The binder covers an exposed β-strand edge and the neighboring face of a long helix on the DUF1876 domain-containing protein from Nonomuraea turkmeniaca. Hydrophobic side chains line the seam between strand and helix, and acidic ones cluster where the helix begins.

Target sequence: MKVKEWTVRIQLTEDGDDTAARAALTTDDGTVIVGNGRAKRNPSDPAVPEIGDELAASRALADLAERLAVNTQRDIASSADSPTPSRSW

The starting design is a 90-residue minibinder: SKVKKVELIADGLRMEVTVERVSKNVLELKARVLEYDPNKISEEDLIWFMLGLFIVAVSELGPSKLEEVKEERKKMQEEFVEEIKRRRSQ

A model of the two together, with the target as the first chain:
Amino acid sequence: MKVKEWTVRIQLTEDGDDTAARAALTTDDGTVIVGNGRAKRNPSDPAVPEIGDELAASRALADLAERLAVNTQRDIASSADSPTPSRSW
Amino acid sequence: SKVKKVELIADGLRMEVTVERVSKNVLELKARVLEYDPNKISEEDLIWFMLGLFIVAVSELGPSKLEEVKEERKKMQEEFVEEIKRRRSQ
Repeated sequence: MKVKEWTVRIQLTEDGDDTAARAALTTDDGTVIVGNGRAKRNPSDPAVPEIGDELAASRALADLAERLAVNTQRDIASSADSPTPSRSW
Repeated sequence: SKVKKVELIADGLRMEVTVERVSKNVLELKARVLEYDPNKISEEDLIWFMLGLFIVAVSELGPSKLEEVKEERKKMQEEFVEEIKRRRSQ
């Protein structure tokens, strides 16, 4: 049985107390789906960039999950209403 | 760069994810499904498992000492775990 494998790349942008993350999943057919997340440093937290990176990245992954669900619904409009395993996103 | 690996092993499912900081501003996440039962677990379920594991793996890259960050990660992990349970019970 072939092993399934996926890759997500997350791009981080740090600006002062703000961190933005953009997560991109490439599906098996080469389609790229993007999720976005942001984090703002709590004034009581130390100024440690990795904290914002973690939180923004986690939120971007959650947003990506939501967009995958939406894209699946949109892809239903294709002729792949049948149980075809190669549905596009 | 740091590399973190997280593995899910449960009832015939084995999935491994890695998170690597490949540059200052870029994380690269990879998931490998090593074993699963396609009669019990759909590809959609695998994607939900994968996203949950990615969130866990990302949370272990950084300094997870701050309580606010730990709470947000725990909330996200719980939401994915509950969704996985819901899908398996259908």

The binder's third strand and the loop before it form backbone hydrogen bonds with target K4, W6, V8, I10 and L12. Its first helix lies along the seam, against target W6, V8, L61, L64, A65 and L68. The following loop and second helix reach target D45, I51, E54, L55 and R59. All structures here are computed rather than measured, so every effect on binding is a prediction too.

The first trial is L29W, and relative to the starting design, predicted binding deteriorates sharply. Binder L29, on the third strand, sits against target V8, I10 and L61. Tryptophan keeps the backbone bond to V8, but of those side chains it meets only I10. The indole is probably too bulky for the space between the target's strand and helix, and the leucine stays.

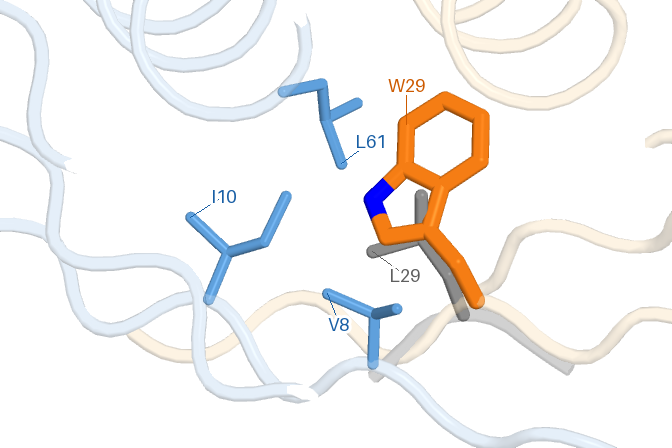
L29W is shown with the old side chain in gray, the new one in orange, and target V8, I10 and L61 in blue. Throughout, dashed lines are the polar contacts of just the one model drawn; some don't hold up in repeat predictions, and the text doesn't count them.

Once L34M/R73P is in the sequence, predicted affinity is about the same. Binder position 34 has no lasting contact with either side chain. In the second helix, proline trades the salt bridge from binder R73 to target E54 for contact with target S58. That bridge appears dispensable here, but the pair is not adopted.

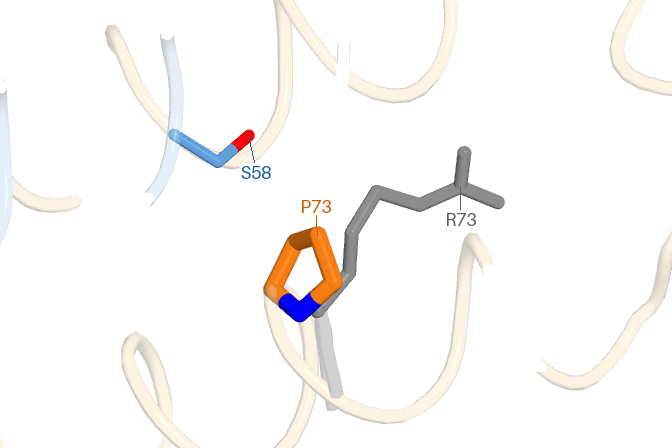
R73P is shown beside target S58, with the old binder laid onto the new pose.

R32Q likely leaves modeled complex formation unaffected. Glutamine rests against target E5 as arginine does, which suggests that this strand position needs no positive charge despite its acidic neighbor. Binder E28 and K30 lose touch with target T7, and the change is set aside.

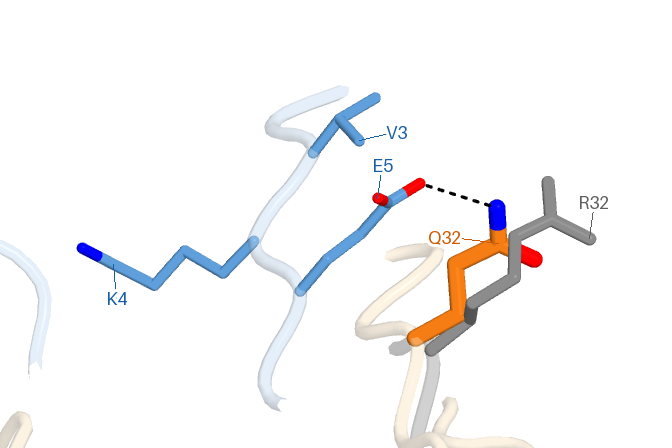
R32Q is shown with target V3, K4 and E5.

The E72V mutant looks like a wash in the prediction. Binder E72, in the second helix, touches target L55 and forms a salt bridge with target R59, whereas valine keeps only the L55 contact. Surface ion pairs often contribute little because water competes for both partners, which may apply here. The starting design remains the best design so far.

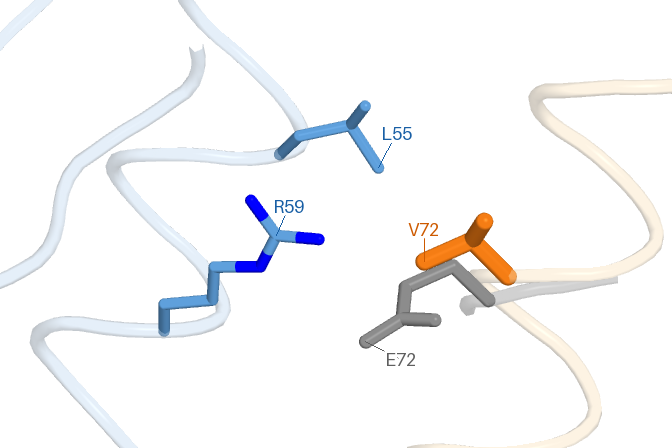
E72V is shown with target L55 and R59.

One would expect the L27M/V69L variant to bind about as tightly as the best design so far. Methionine at binder position 27 preserves the backbone bond to target I10 and the contact with L12, and also reaches target A57. Leucine at 69 only grazes target I51, which valine meets more fully. These shifts may cancel or may each be unimportant, and neither change is kept.

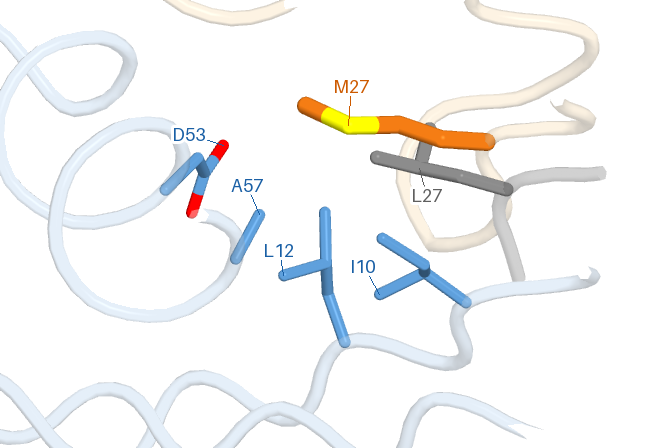
L27M is shown with target I10, L12, D53 and A57.

Next comes R32K/V69L, and predicted binding holds about level. Lysine takes over arginine's contact with target E5, and this time binder L69 does settle against target I51. Both changes conserve the character of the side chain, which plausibly explains the flat result. Neither is carried forward.

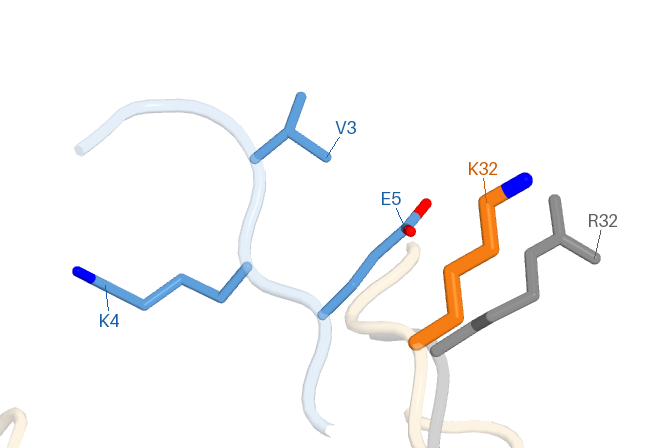
R32K is shown with target V3, K4 and E5.

With K30R in place, computed affinity is essentially unchanged. Binder K30 lies against target T7 across the paired strands, while arginine only brushes W6 and T7. The looser contact has no evident cost, so this side chain seems to add little to the pairing. The lysine stays.

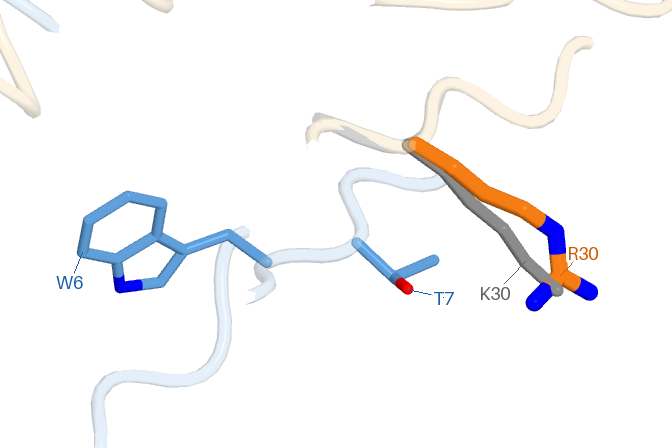
K30R is shown with target W6 and T7.

L51F is predicted to favor complex formation. From the binder's first helix, leucine touches target L64 and A65. Phenylalanine keeps both and extends to target V8, L61 and L68, so the larger ring appears to fill the hydrophobic seam more completely. Nearby, binder W48 gains contact with target E66, while binder I47 loses target W6. The L51F variant becomes the best design so far.

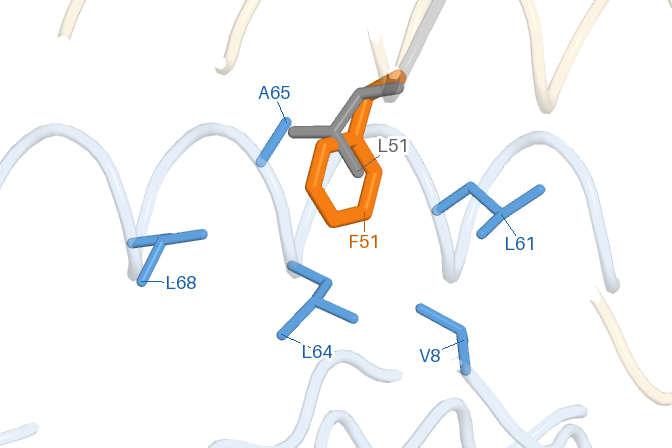
L51F is shown with target V8, L61, L64, A65 and L68.

On that background, the S59G mutant looks neither better nor worse in the model. Serine and glycine alike make only glancing contact with target E54 from the binder's first helix. Binder S64 gains a hydrogen bond to E54 and binder L66 meets target D45, without a net benefit, so S59 is retained.

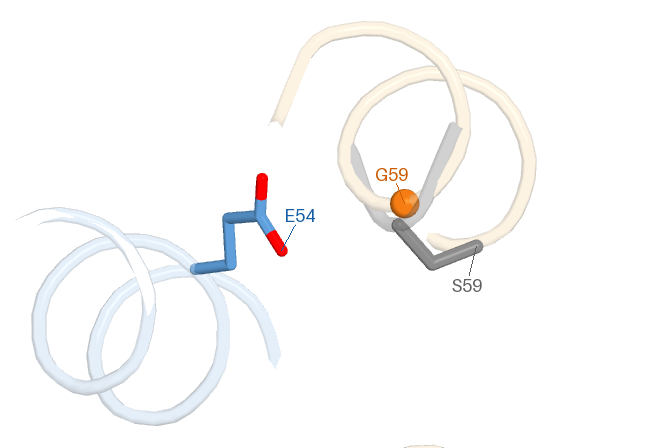
S59G is shown beside target E54.

One would expect the G62I/L66S variant to bind more tightly than the best design so far. Both positions lie in the loop between the binder's helices. Where glycine hardly reaches target E54, isoleucine lies against D53 and E54. Serine keeps leucine's contact with target I51 and adds a hydrogen bond to target D45, whose carboxylate is a natural partner for a hydroxyl.

Binder S59 also gains a hydrogen bond to target E54, and binder S64 bonds to both E54 and the backbone of target I51. The loop seems better seated on the acidic patch, although neither change can be credited alone. Both join L51F in the best design so far.

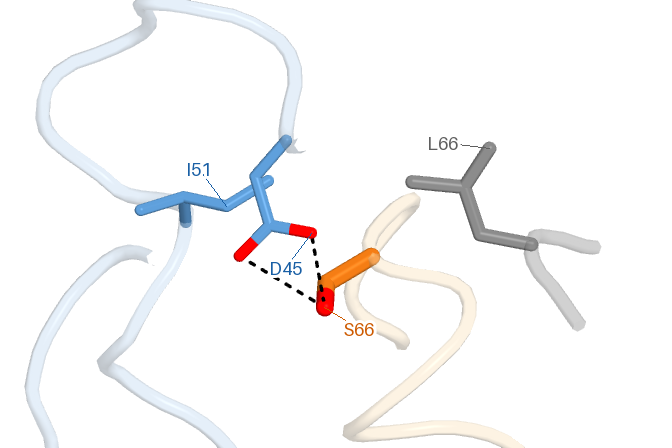
L66S is shown with target D45 and I51, with the old binder laid onto the new pose.

The next trial is N25F/E44W, and predicted binding deteriorates. Phenylalanine, just before the binder's third strand, keeps asparagine's contacts with target L12 and adds E14. Tryptophan, in the first helix, rests on target A69 and Q73, which glutamate only skims. However, binder S64 and S66 lose their hydrogen bonds to the target. The added bulk may shift the binder at that loop's expense, and the pair is dropped.

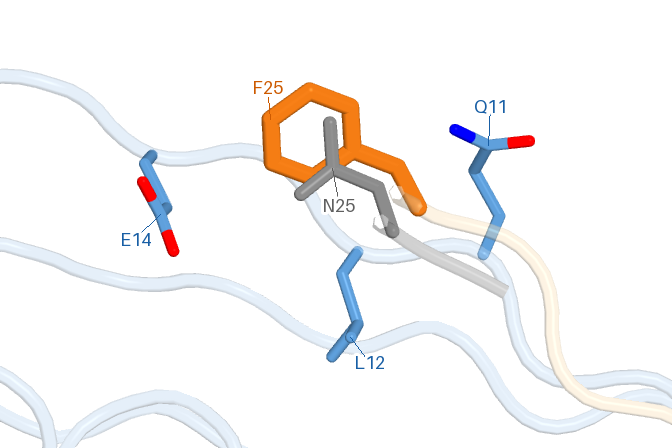
N25F is shown with target Q11, L12 and E14.

Once Y36F/S64H is in the sequence, predicted affinity is lower. Binder position 36 stays out of regular contact with the target. Histidine at 64 touches target E50, I51 and E54 and still bonds to E54, but serine's bond to the I51 backbone disappears, as does the bond from binder S59 to E54. A disturbed loop is a plausible cause, though an effect of Y36F within the binder cannot be excluded. Neither is kept.

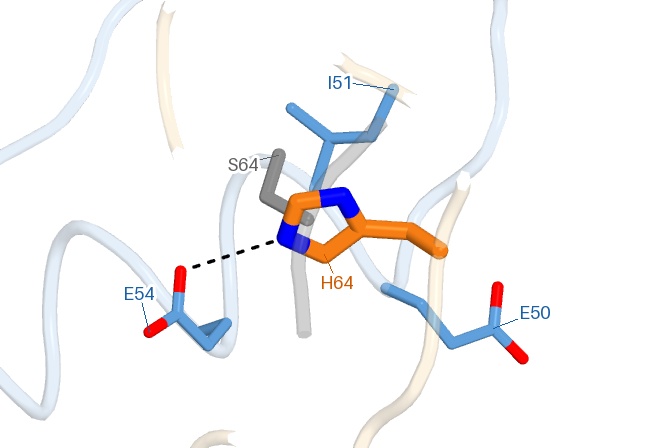
S64H is shown with target E50, I51 and E54.

R32P/F51L likely disfavors complex formation, according to the model. Binder position 32 moves from target E5 to K2, and proline is generally a poor fit for a paired strand. Leucine at 51 touches target L61, A62 and A65 but gives up the ring's contacts with L64 and L68. Either change could contribute, and the pair is rejected.

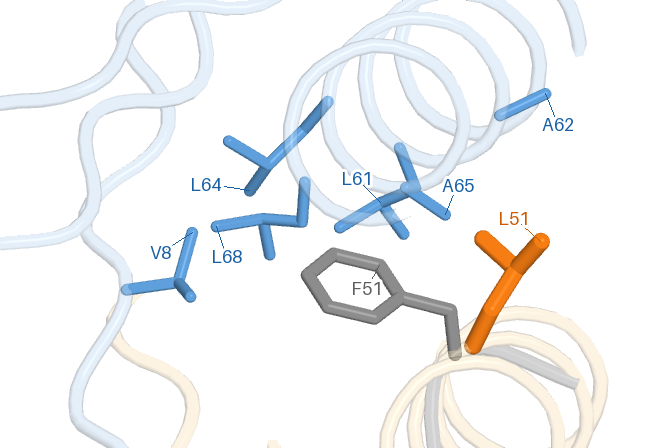
F51L is shown with target V8, L61, A62, L64, A65 and L68.

The A31P/S59R mutant looks like a step backward in predicted binding. Proline has no amide hydrogen, and the backbone bond from binder position 31 to target W6 gives way to contacts with V3 and K4. The neighboring bond from binder V33 to target K4 also goes. Arginine at 59 touches target E54 without serine's hydrogen bond. Frayed strand pairing is a reasonable explanation, but the changes are not separated, and both are discarded.

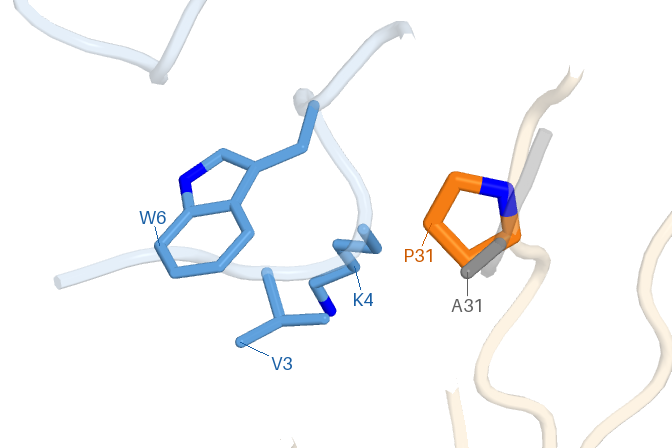
A31P is shown with target V3, K4 and W6.

The E68N variant is expected to bind about as tightly as the best design so far. Binder E68, in the second helix, hydrogen-bonds to target N42 but sits near the like charge of target D45. Asparagine removes that charge, touches N42 and bonds to target S44 and D45. The contacts do not explain why this brings no gain, and E68 stays.

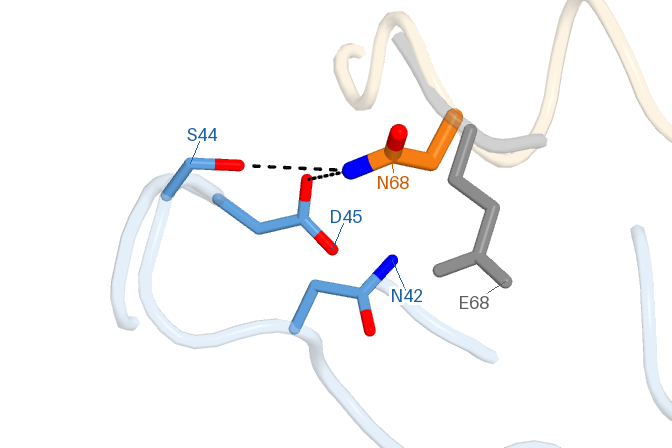
E68N is shown with target N42, S44 and D45.

For I62E, modeled binding weakens relative to the best design so far. Isoleucine lies against target D53 and E54, whereas glutamate leaves them and merely grazes target E50. Binder S59 loses its bond to E54, and binder S64 its bond to the target I51 backbone. Repulsion from the acidic patch probably unseats the loop, so the isoleucine is retained.

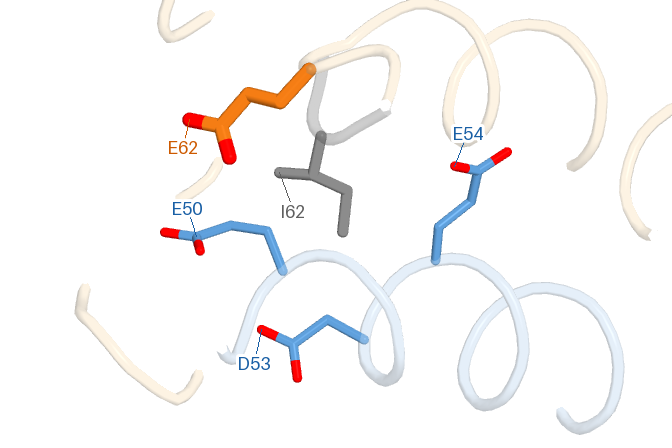
I62E is shown with target E50, D53 and E54.

With F51L alone in the sequence, predicted affinity is much lower. Leucine holds on to target L64 and A65 but no longer reaches L61 or L68, and binder S64 loses its hydrogen bonds to target I51 and E54. This reversal supports the idea that the ring anchors the first helix in the seam, and F51 stays. Why the loss is larger than with R32P/F51L is uncertain, although that variant preserves the S64 bonds.

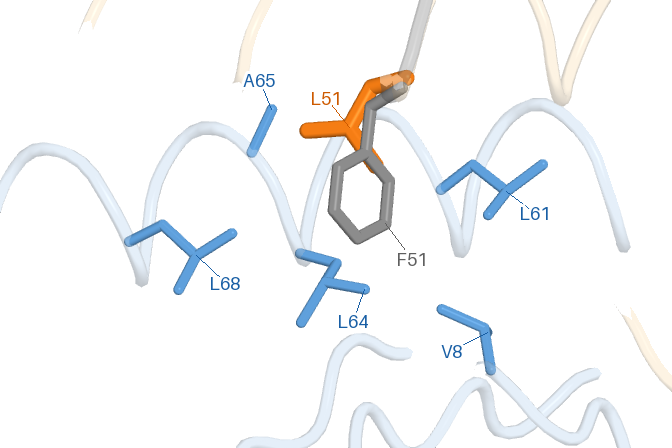
F51L is shown with target V8, L61, L64, A65 and L68.

E28R/K65Q is predicted to disfavor complex formation. Binder E28, on the third strand, touches target T7 and forms a salt bridge with target R9. Arginine forfeits the bridge and only brushes T7 and V8. In the binder's loop, glutamine at 65 loses lysine's faint contact with target I51, and S64 loses its bond to that residue's backbone. The charge reversal near R9 is the more obvious suspect, but it is not tested alone. Neither change is adopted.

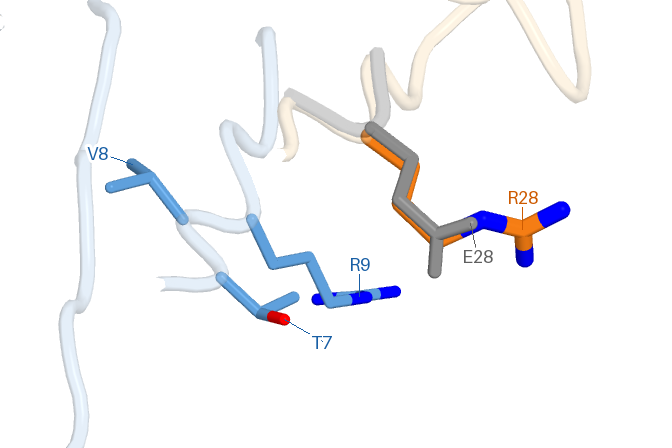
E28R is shown with target T7, V8 and R9.

The L34A/K65E mutant looks like a wash for predicted binding. Alanine at binder position 34 skims target M1, K2 and V3, where leucine has no lasting contact. Glutamate at 65 stays as peripheral as lysine, just reaching target P46 and I51. Binder V33 and L46 gain contact with target W6 to no evident advantage, and the pair is left out.

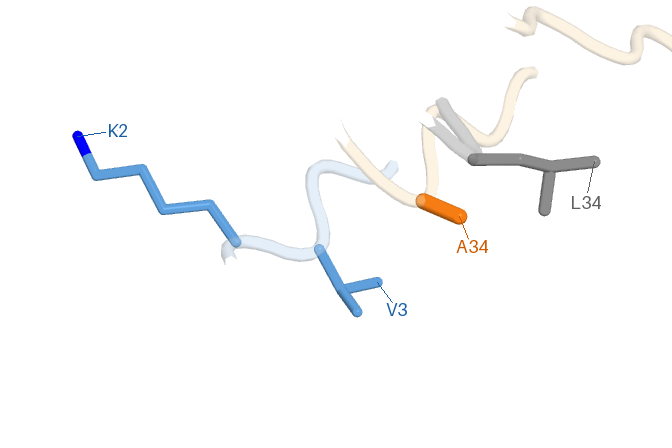
L34A is shown with target K2 and V3.

The best design overall carries L51F/G62I/L66S. It is predicted to bind far better than the starting design, and its interface is modeled with confidence.

Final sequence: SKVKKVELIADGLRMEVTVERVSKNVLELKARVLEYDPNKISEEDLIWFMFGLFIVAVSELIPSKSEEVKEERKKMQEEFVEEIKRRRSQ

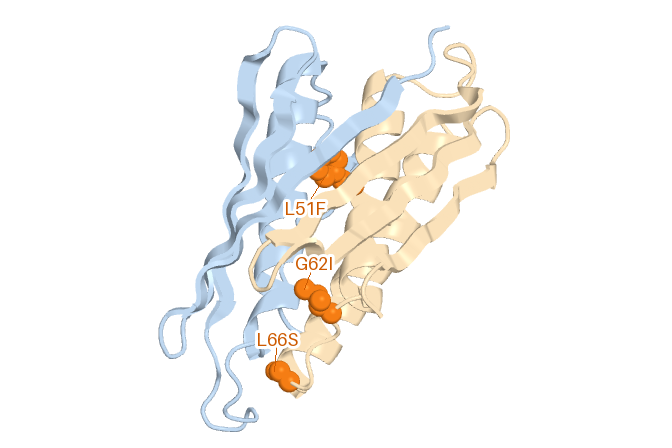
The final complex is shown with the target in pale blue, the binder in pale orange, and the side chains that differ from the start as orange spheres.

Against this target, the predictions favor a binder that pairs with the exposed strand, fills the hydrophobic seam and fits a loop to the acidic patch. Binder positions 25, 27, 29, 31 and 33 supply the backbone pairing, with leucine strongly preferred to tryptophan at 29. In the seam, the best-supported choice is phenylalanine at binder position 51, against target L61, L64, A65 and L68 and flanked by the binder's hydrophobic I47, W48, M50, F54 and I55. Aromatic bulk thus seems to help only where there is room for it.

At the acidic patch, the predictions favor a nonpolar isoleucine at binder position 62, together with small hydrogen-bonding serines at 64 and 66. The bond from binder S64 to the target I51 backbone disappears in several weaker variants, even after distant changes, so it is worth watching. An acidic side chain at binder position 28, facing target R9, is also worth keeping, although that evidence comes from a paired change. Binder positions 30, 34, 68, 69, 72 and 73 tolerate the replacements tried, as does 32 with glutamine or lysine, but offer no gain.

The clearest things to avoid in the binder are tryptophan at 29, a return to leucine at 51 and a negative charge at 62. On the less direct evidence of paired changes, the predictions also disfavor proline in the pairing strand, arginine at 28, histidine at 64, and large aromatics placed together at 25 and 44.